# Nanobody edits against a YlzJ-like protein

The nanobody covers a surface of β-strands, loops and a little helix on the YlzJ-like protein of *Paenibacillus*. Every structure and outcome here is computed rather than measured.

Target: MKKKDIQLALVSSMCQRVHLVSGETYTGKCEINPISDVLEVSTQEGRLTLPYWTIKRFVSFNPRGETNEQTQTFR

Starting nanobody: EVQLVESGGGVVQPGGSLRLSCAASGFTSDYYGEYWYRQAAGIERELIANISFYGRTGYVDSVKGRFTISRDNSENTMYLQMNSLRAEDTGLYYCAKEDLRPLPGGGFRYTNEYWGQGTLVTVSS

Numbering is sequential along each chain, not by an antibody scheme, and residues are the binder's unless marked as the target's. In the starting design, the initial running best, the CDR3 loop lies along target Arg47 to Thr49 and reaches target Tyr26, while CDR2 and the framework gather around target Ile35.

## Glu98→Trp + Gly105→Thr + Phe108→Ser

Problem: What happens when CDR3 grows at two positions and loses a ring at another?

Solution: Predicted binding is far weaker, with no reliable pose. In the running best, Glu98 forms a salt bridge with target Arg47, Gly105 skims target Ser22 and Glu24, and Phe108 rests on target Thr49. Lost contacts or crowding could be responsible.

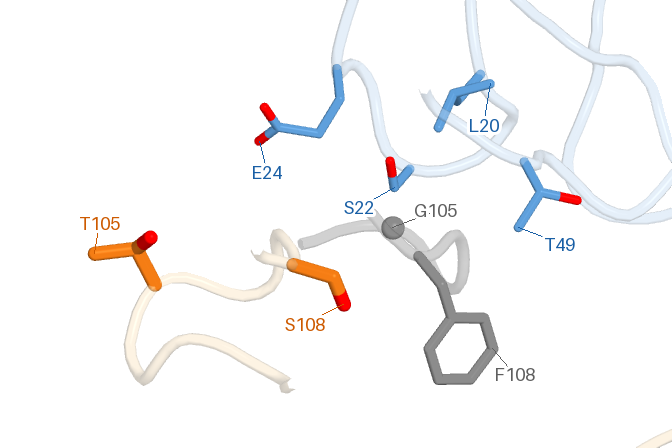
Phe108→Ser + Gly105→Thr overlaid on the earlier pose near target Ser22, Glu24 and Thr49, with old side chains gray, new ones orange and target residues blue. Dashes in these pictures mark polar contacts in a single prediction; the discussion ignores those that don't recur across predictions.

## Tyr59→Ile + Leu103→Tyr + Arg109→Asp

Problem: How does a CDR3 charge reversal fare alongside two changes of shape?

Solution: The mutant underperforms badly in silico and cannot be placed confidently. Arg109 had hydrogen-bonded to the backbone of target Glu45, whose side chain may repel aspartate. Tyrosine may also overfill Leu103's place against target Tyr26 and Leu48, while Tyr59 only grazed target Ile35.

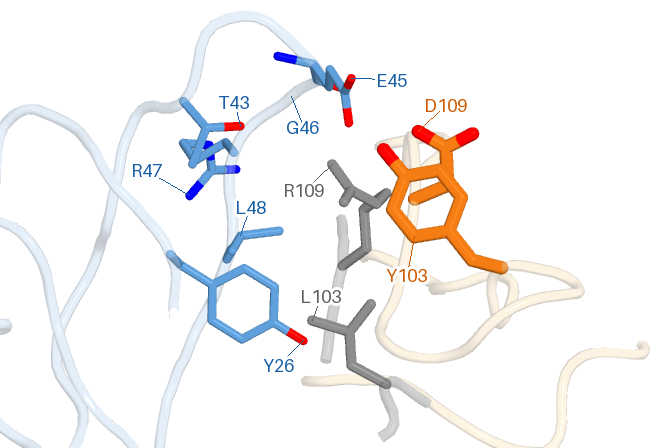
Arg109→Asp + Leu103→Tyr overlaid on the earlier pose near target Tyr26, Glu45 and Leu48.

## Asn50→Tyr + Pro104→Arg + Tyr110→Trp

Problem: Do larger side chains suit CDR2 and CDR3?

Solution: The calculation strongly disfavors these and gives no dependable pose. Asn50 lay against target Ile35 and Pro104 against target Glu24, and Tyr110 hydrogen-bonded to target Glu40. Added bulk or the loss of proline's rigidity may disturb that fit.

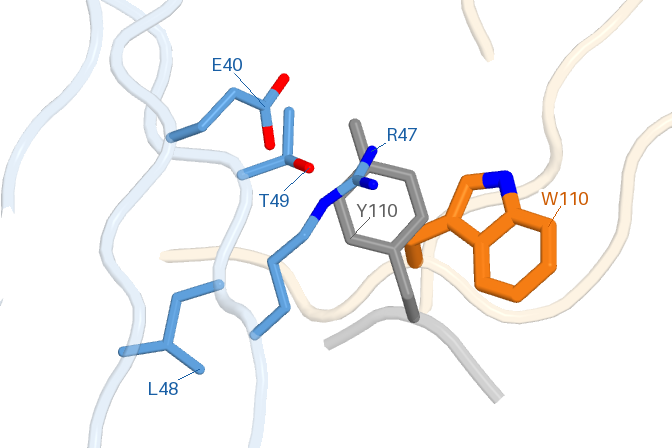
Tyr110→Trp beside target Glu40 and Arg47 to Thr49.

## Arg56→His + Gly107→Leu

Problem: What does histidine in CDR2 do together with leucine in CDR3?

Solution: Predicted binding is much weaker, and the pose is uncertain. The edits remove the arginine paired with target Asp37 and put a branched side chain where glycine brushed target Thr49 to Pro51, perhaps with little room to spare.

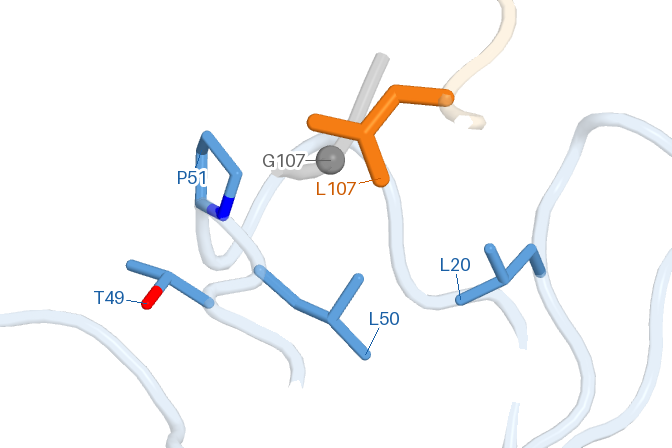
Gly107→Leu beside target Leu20 and Thr49 to Pro51.

## Gly58→Gln + Arg109→Tyr

Problem: How do an amide in CDR2 and a ring in CDR3 compare?

Solution: They underperform by a wide computed margin, leaving no trustworthy pose. Gly58 sat lightly by target Ile35, where glutamine may be cramped. Tyrosine may also fit less well than flexible arginine along target Leu48.

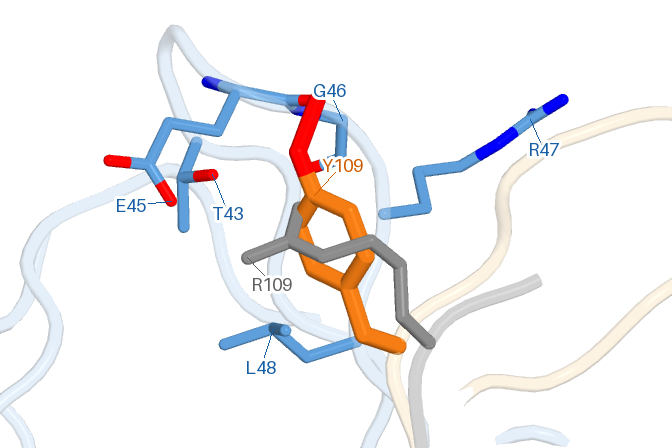
Arg109→Tyr beside target Glu45 to Leu48.

## Arg56→Glu + Gly107→Gln

Problem: What follows from an acid in CDR2 and an amide in CDR3?

Solution: This pair is heavily disfavored by the calculation, with no settled pose. Glutamate may repel target Asp37, arginine's former partner, and glutamine may be too long for the space by target Leu50.

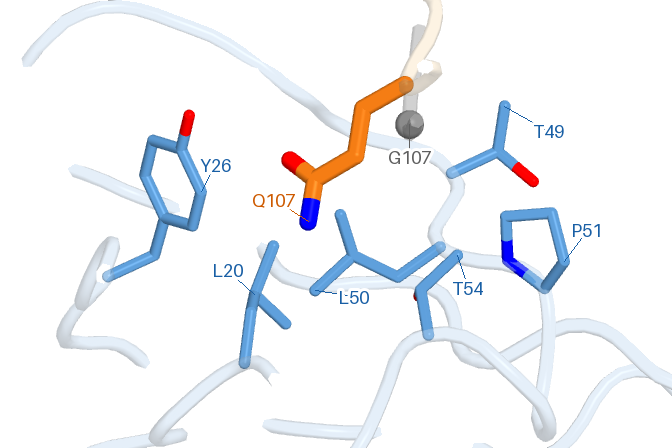
Gly107→Gln overlaid on the earlier pose near target Tyr26, Leu50 and Pro51.

## Arg56→His + Gly107→Ala

Problem: What if histidine is paired with alanine?

Solution: Predicted binding is stronger, and this mutant becomes the running best. Ala107 nestles against target Tyr26 and Leu50. Position 56 trades its salt bridge for packing against target Trp53, which binder Tyr54 now also meets. Only residue 107 differs from the earlier histidine mutant, suggesting that a methyl group fits where leucine cannot.

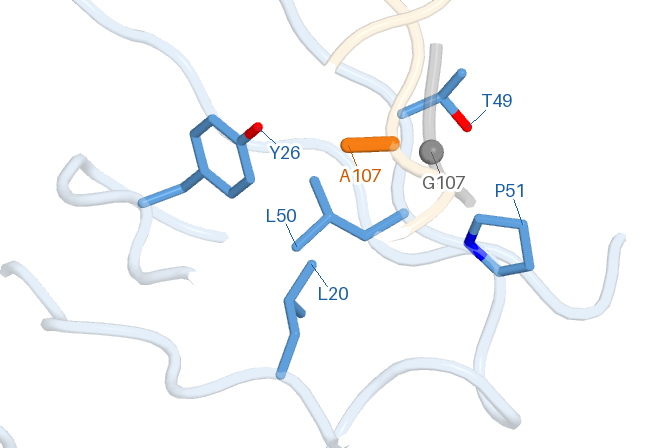
Gly107→Ala beside target Tyr26 and Leu50.

## Asn50→Ser + Glu98→Leu + Tyr110→Asn

Problem: What comes of shrinking two polar residues and removing a CDR3 charge?

Solution: The mutant outperforms the running best in silico, and all three edits carry forward. Asn110 keeps the hydrogen bonds to target Glu40 and the target Arg47 backbone, and adds bonds to target Thr49's side chain and backbone. Ser50 still contacts target Ile35, while Leu98 gives up the salt bridge to target Arg47. The compact amide, both donor and acceptor, may outweigh that loss, but its effect is not isolated.

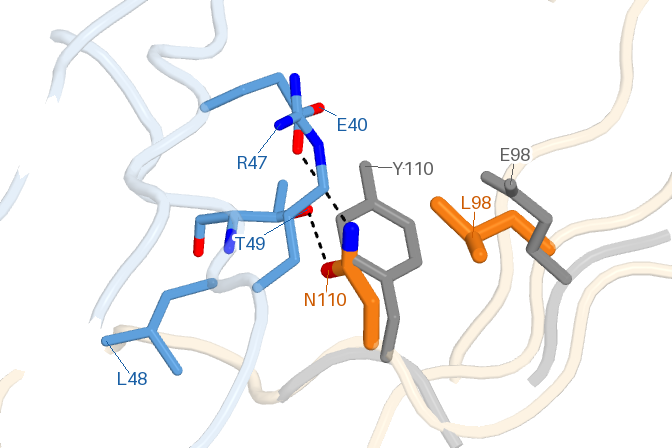
Tyr110→Asn + Glu98→Leu beside target Glu40, Arg47 and Thr49.

## Tyr59→Phe + Gly105→Thr + Ala107→Leu

Problem: How does a bulkier CDR3 fare with a hydroxyl removed from CDR2?

Solution: Predicted binding is far weaker, without a credible pose. Tyr59 hardly engaged the target, so crowding seems likelier: leucine in alanine's niche by target Tyr26 and Leu50, or threonine near target Ser22.

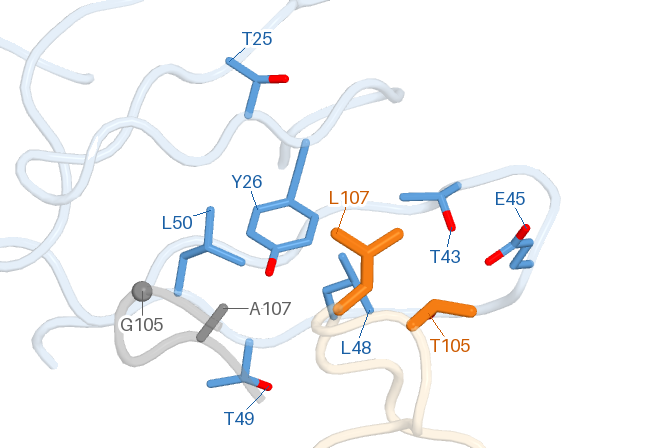
Ala107→Leu + Gly105→Thr overlaid on the earlier pose near target Tyr26, Leu48 and Leu50.

## Ala107→Leu + Phe108→Thr

Problem: Can bulk move between neighbors in CDR3?

Solution: The calculation strongly disfavors the move and leaves the pose unresolved. Phe108 paired its backbone with target Thr49 and laid its ring on target Pro51. Threonine probably covers that proline poorly, and leucine may again be too large.

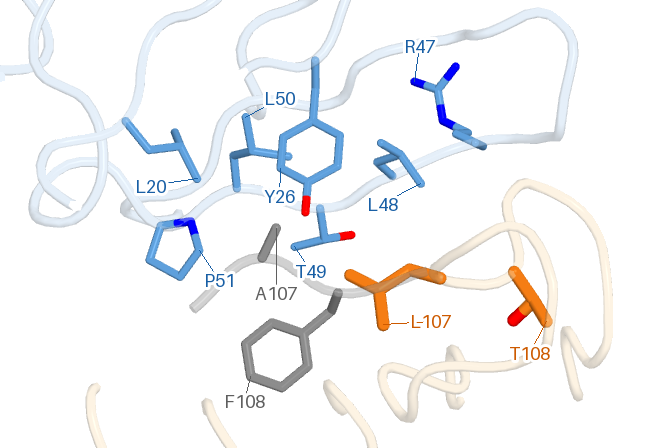
Ala107→Leu + Phe108→Thr overlaid on the earlier pose near target Tyr26 and Thr49 to Pro51.

## Tyr31→Asn + Gly105→Ser + Arg109→Leu

Problem: What do serine and leucine in CDR3 bring, alongside a CDR1 edit?

Solution: Predicted binding is weaker. Ser105 gains hydrogen bonds to target Ser22 and Tyr26, but Leu103 and Pro104 lose their packing, suggesting that the loop rearranges. Leu109 still touches target Leu48 but lacks the salt bridge that Arg109 makes with target Glu45 in the running best. Position 31 has no steady contact either way.

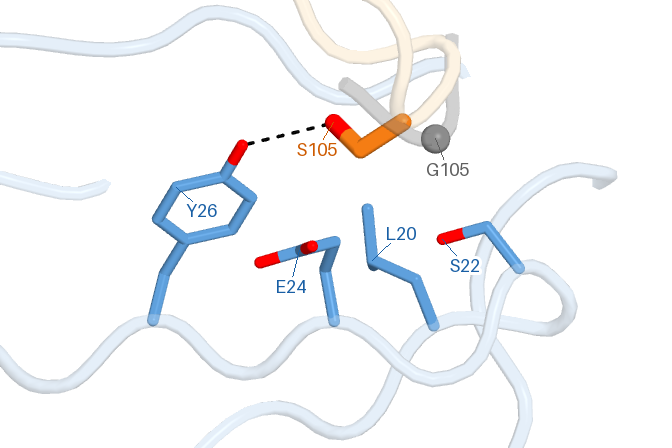
Gly105→Ser beside target Ser22, Glu24 and Tyr26.

## Ser50→Ile + Phe108→Ala

Problem: What happens when CDR2 gains bulk and CDR3 sheds it?

Solution: The mutant falls far behind in silico, with no reliable placement. Alanine probably cannot replace the ring on target Pro51, and isoleucine may crowd target Ile35 where serine fitted.

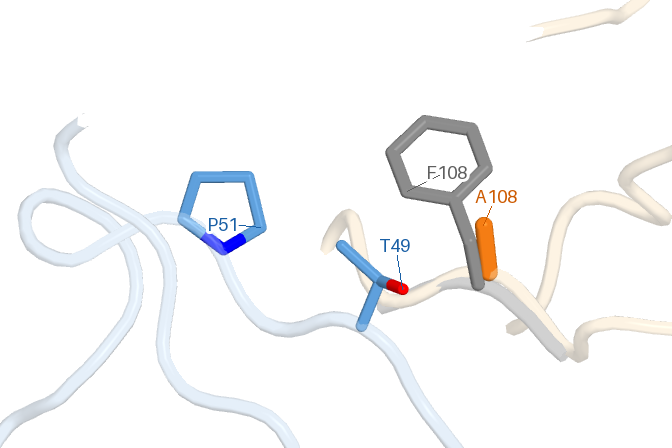
Phe108→Ala beside target Thr49 and Pro51.

## Tyr59→Val + Gly105→Leu

Problem: Do branched hydrophobic residues suit these CDR2 and CDR3 positions?

Solution: Modelled binding is much weaker, and no clear pose emerges. Both original residues touched the target only lightly, so lost contacts explain little. The loop may need glycine's small size or flexibility.

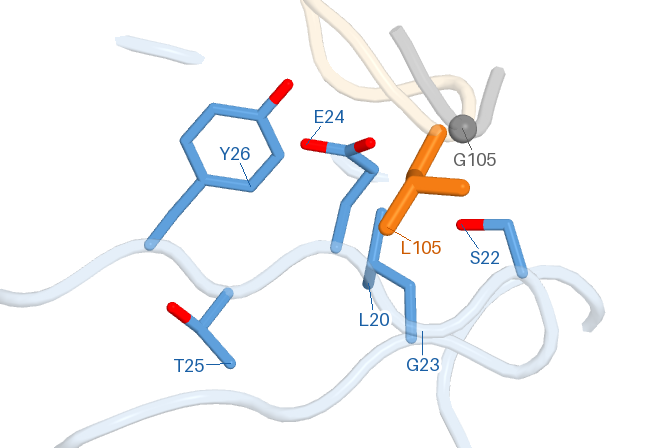
Gly105→Leu overlaid on the earlier pose near target Leu20, Ser22 and Glu24.

## Arg109→Tyr + Asn110→Ser

Problem: How do tyrosine and serine perform side by side in CDR3?

Solution: They underperform severely in silico. Tyr109 lies along target Glu45, Gly46 and Leu48 but forms no salt bridge. Ser110 holds the target Arg47 backbone yet loses the hydrogen bonds to target Glu40 and Thr49, perhaps for lack of reach. Leu103 and Ala107 also lose some packing.

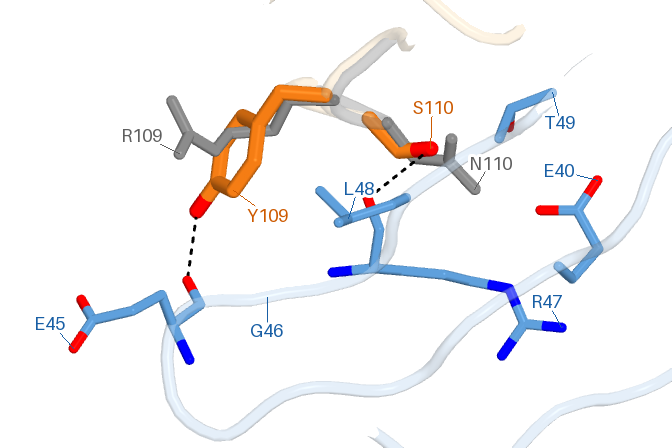
Asn110→Ser + Arg109→Tyr beside target Glu40 and Glu45 to Thr49.

## Ser50→Asn + Tyr54→Trp

Problem: What does a larger CDR2 ring do when asparagine returns at 50?

Solution: The calculation favors this mutant, making it the running best. Tyr54 met only target Trp53, whereas Trp54 also covers target Val38 and Pro51. Asn50 contacts target Ile35 as serine did. The broad indole plausibly suits this hydrophobic patch, although neither edit is tested alone.

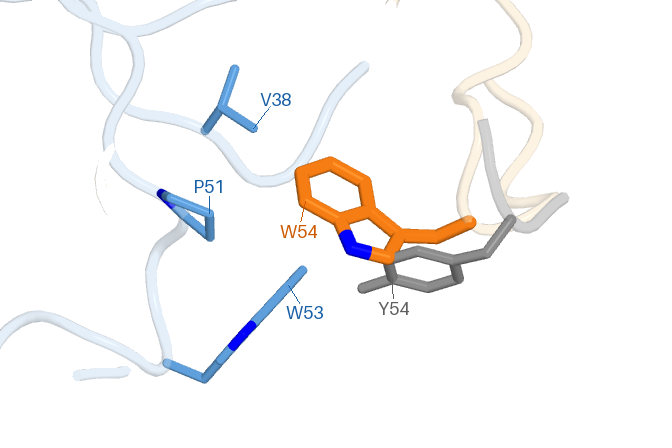
Tyr54→Trp beside target Val38, Pro51 and Trp53.

## His56→Phe + Gly58→Arg + Gly106→Ala

Problem: How do phenylalanine and arginine in CDR2 fare with an extra CDR3 methyl?

Solution: Predicted binding is far weaker. Arg58 gains a salt bridge to target Asp37, and Ala106 reaches target Trp53. However, Phe56 loses histidine's hydrogen bond to target Asp37 and its packing against target Trp53, while Trp54 leaves target Val38 and Trp53. The new contacts apparently fail to repay these losses.

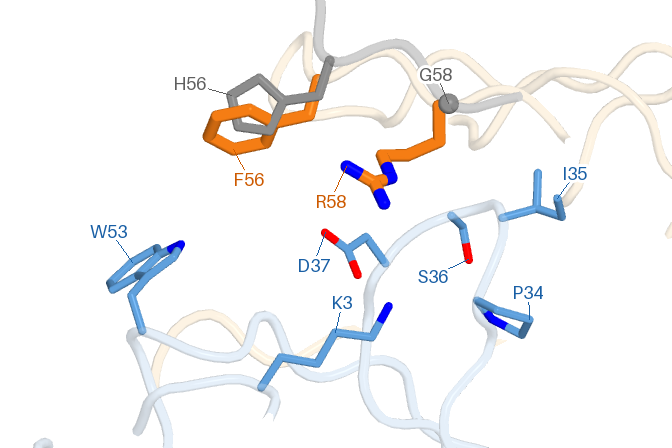
Gly58→Arg + His56→Phe beside target Ile35, Asp37 and Trp53.

## Gly58→Tyr + Phe108→Leu

Problem: What if CDR2 gains a ring and CDR3 gives one up?

Solution: The mutant is strongly disfavored by the calculation, and its pose shifts. Leu108 keeps the backbone bond to target Thr49 but loses target Pro51, and Tyr58 merely grazes target Ile35. Asn50, His56 and Ala107 all lose contacts, possibly through that shift.

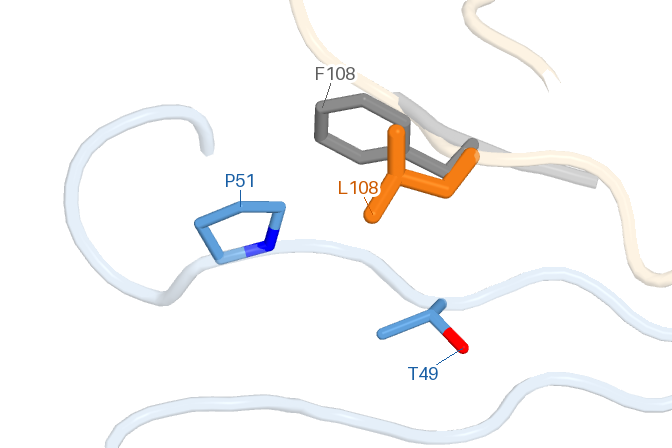
Phe108→Leu beside target Thr49 and Pro51.

## The final design

The overall best carries Tyr54→Trp + Arg56→His + Glu98→Leu + Gly107→Ala + Tyr110→Asn. Its predicted binding is far stronger than the starting design's, and its interface is confidently modelled.

Final nanobody: EVQLVESGGGVVQPGGSLRLSCAASGFTSDYYGEYWYRQAAGIERELIANISFWGHTGYVDSVKGRFTISRDNSENTMYLQMNSLRAEDTGLYYCAKLDLRPLPGGAFRNTNEYWGQGTLVTVSS

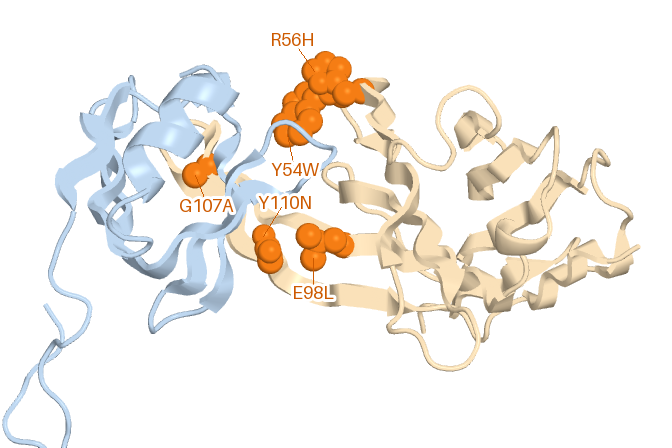
The final complex, with the target pale blue, the binder pale orange and side chains that differ from the start as orange spheres.

## What does this target want from a binder?

The predictions favor a CDR3 whose backbone pairs with target Arg47 and Thr49. Along it, they prefer phenylalanine at 108 over target Pro51, arginine at 109 near target Glu45, and asparagine at 110 bonding to target Glu40 and Thr49. Leu103 and a small Ala107 supply hydrophobic packing around target Tyr26, with Pro104 and Gly105 retained between them.

In CDR2, they favor a broad aromatic at 54 and a histidine at 56 that both packs and hydrogen-bonds. Asn50 joins framework Leu47 and Val60 around target Ile35.

Disfavored mutants include those that replace glycine at 58 or 105, exceed alanine's size at 107, remove the ring at 108 or lose the positive charge at 109. Because the edits come in groups, most of these individual preferences remain inferences.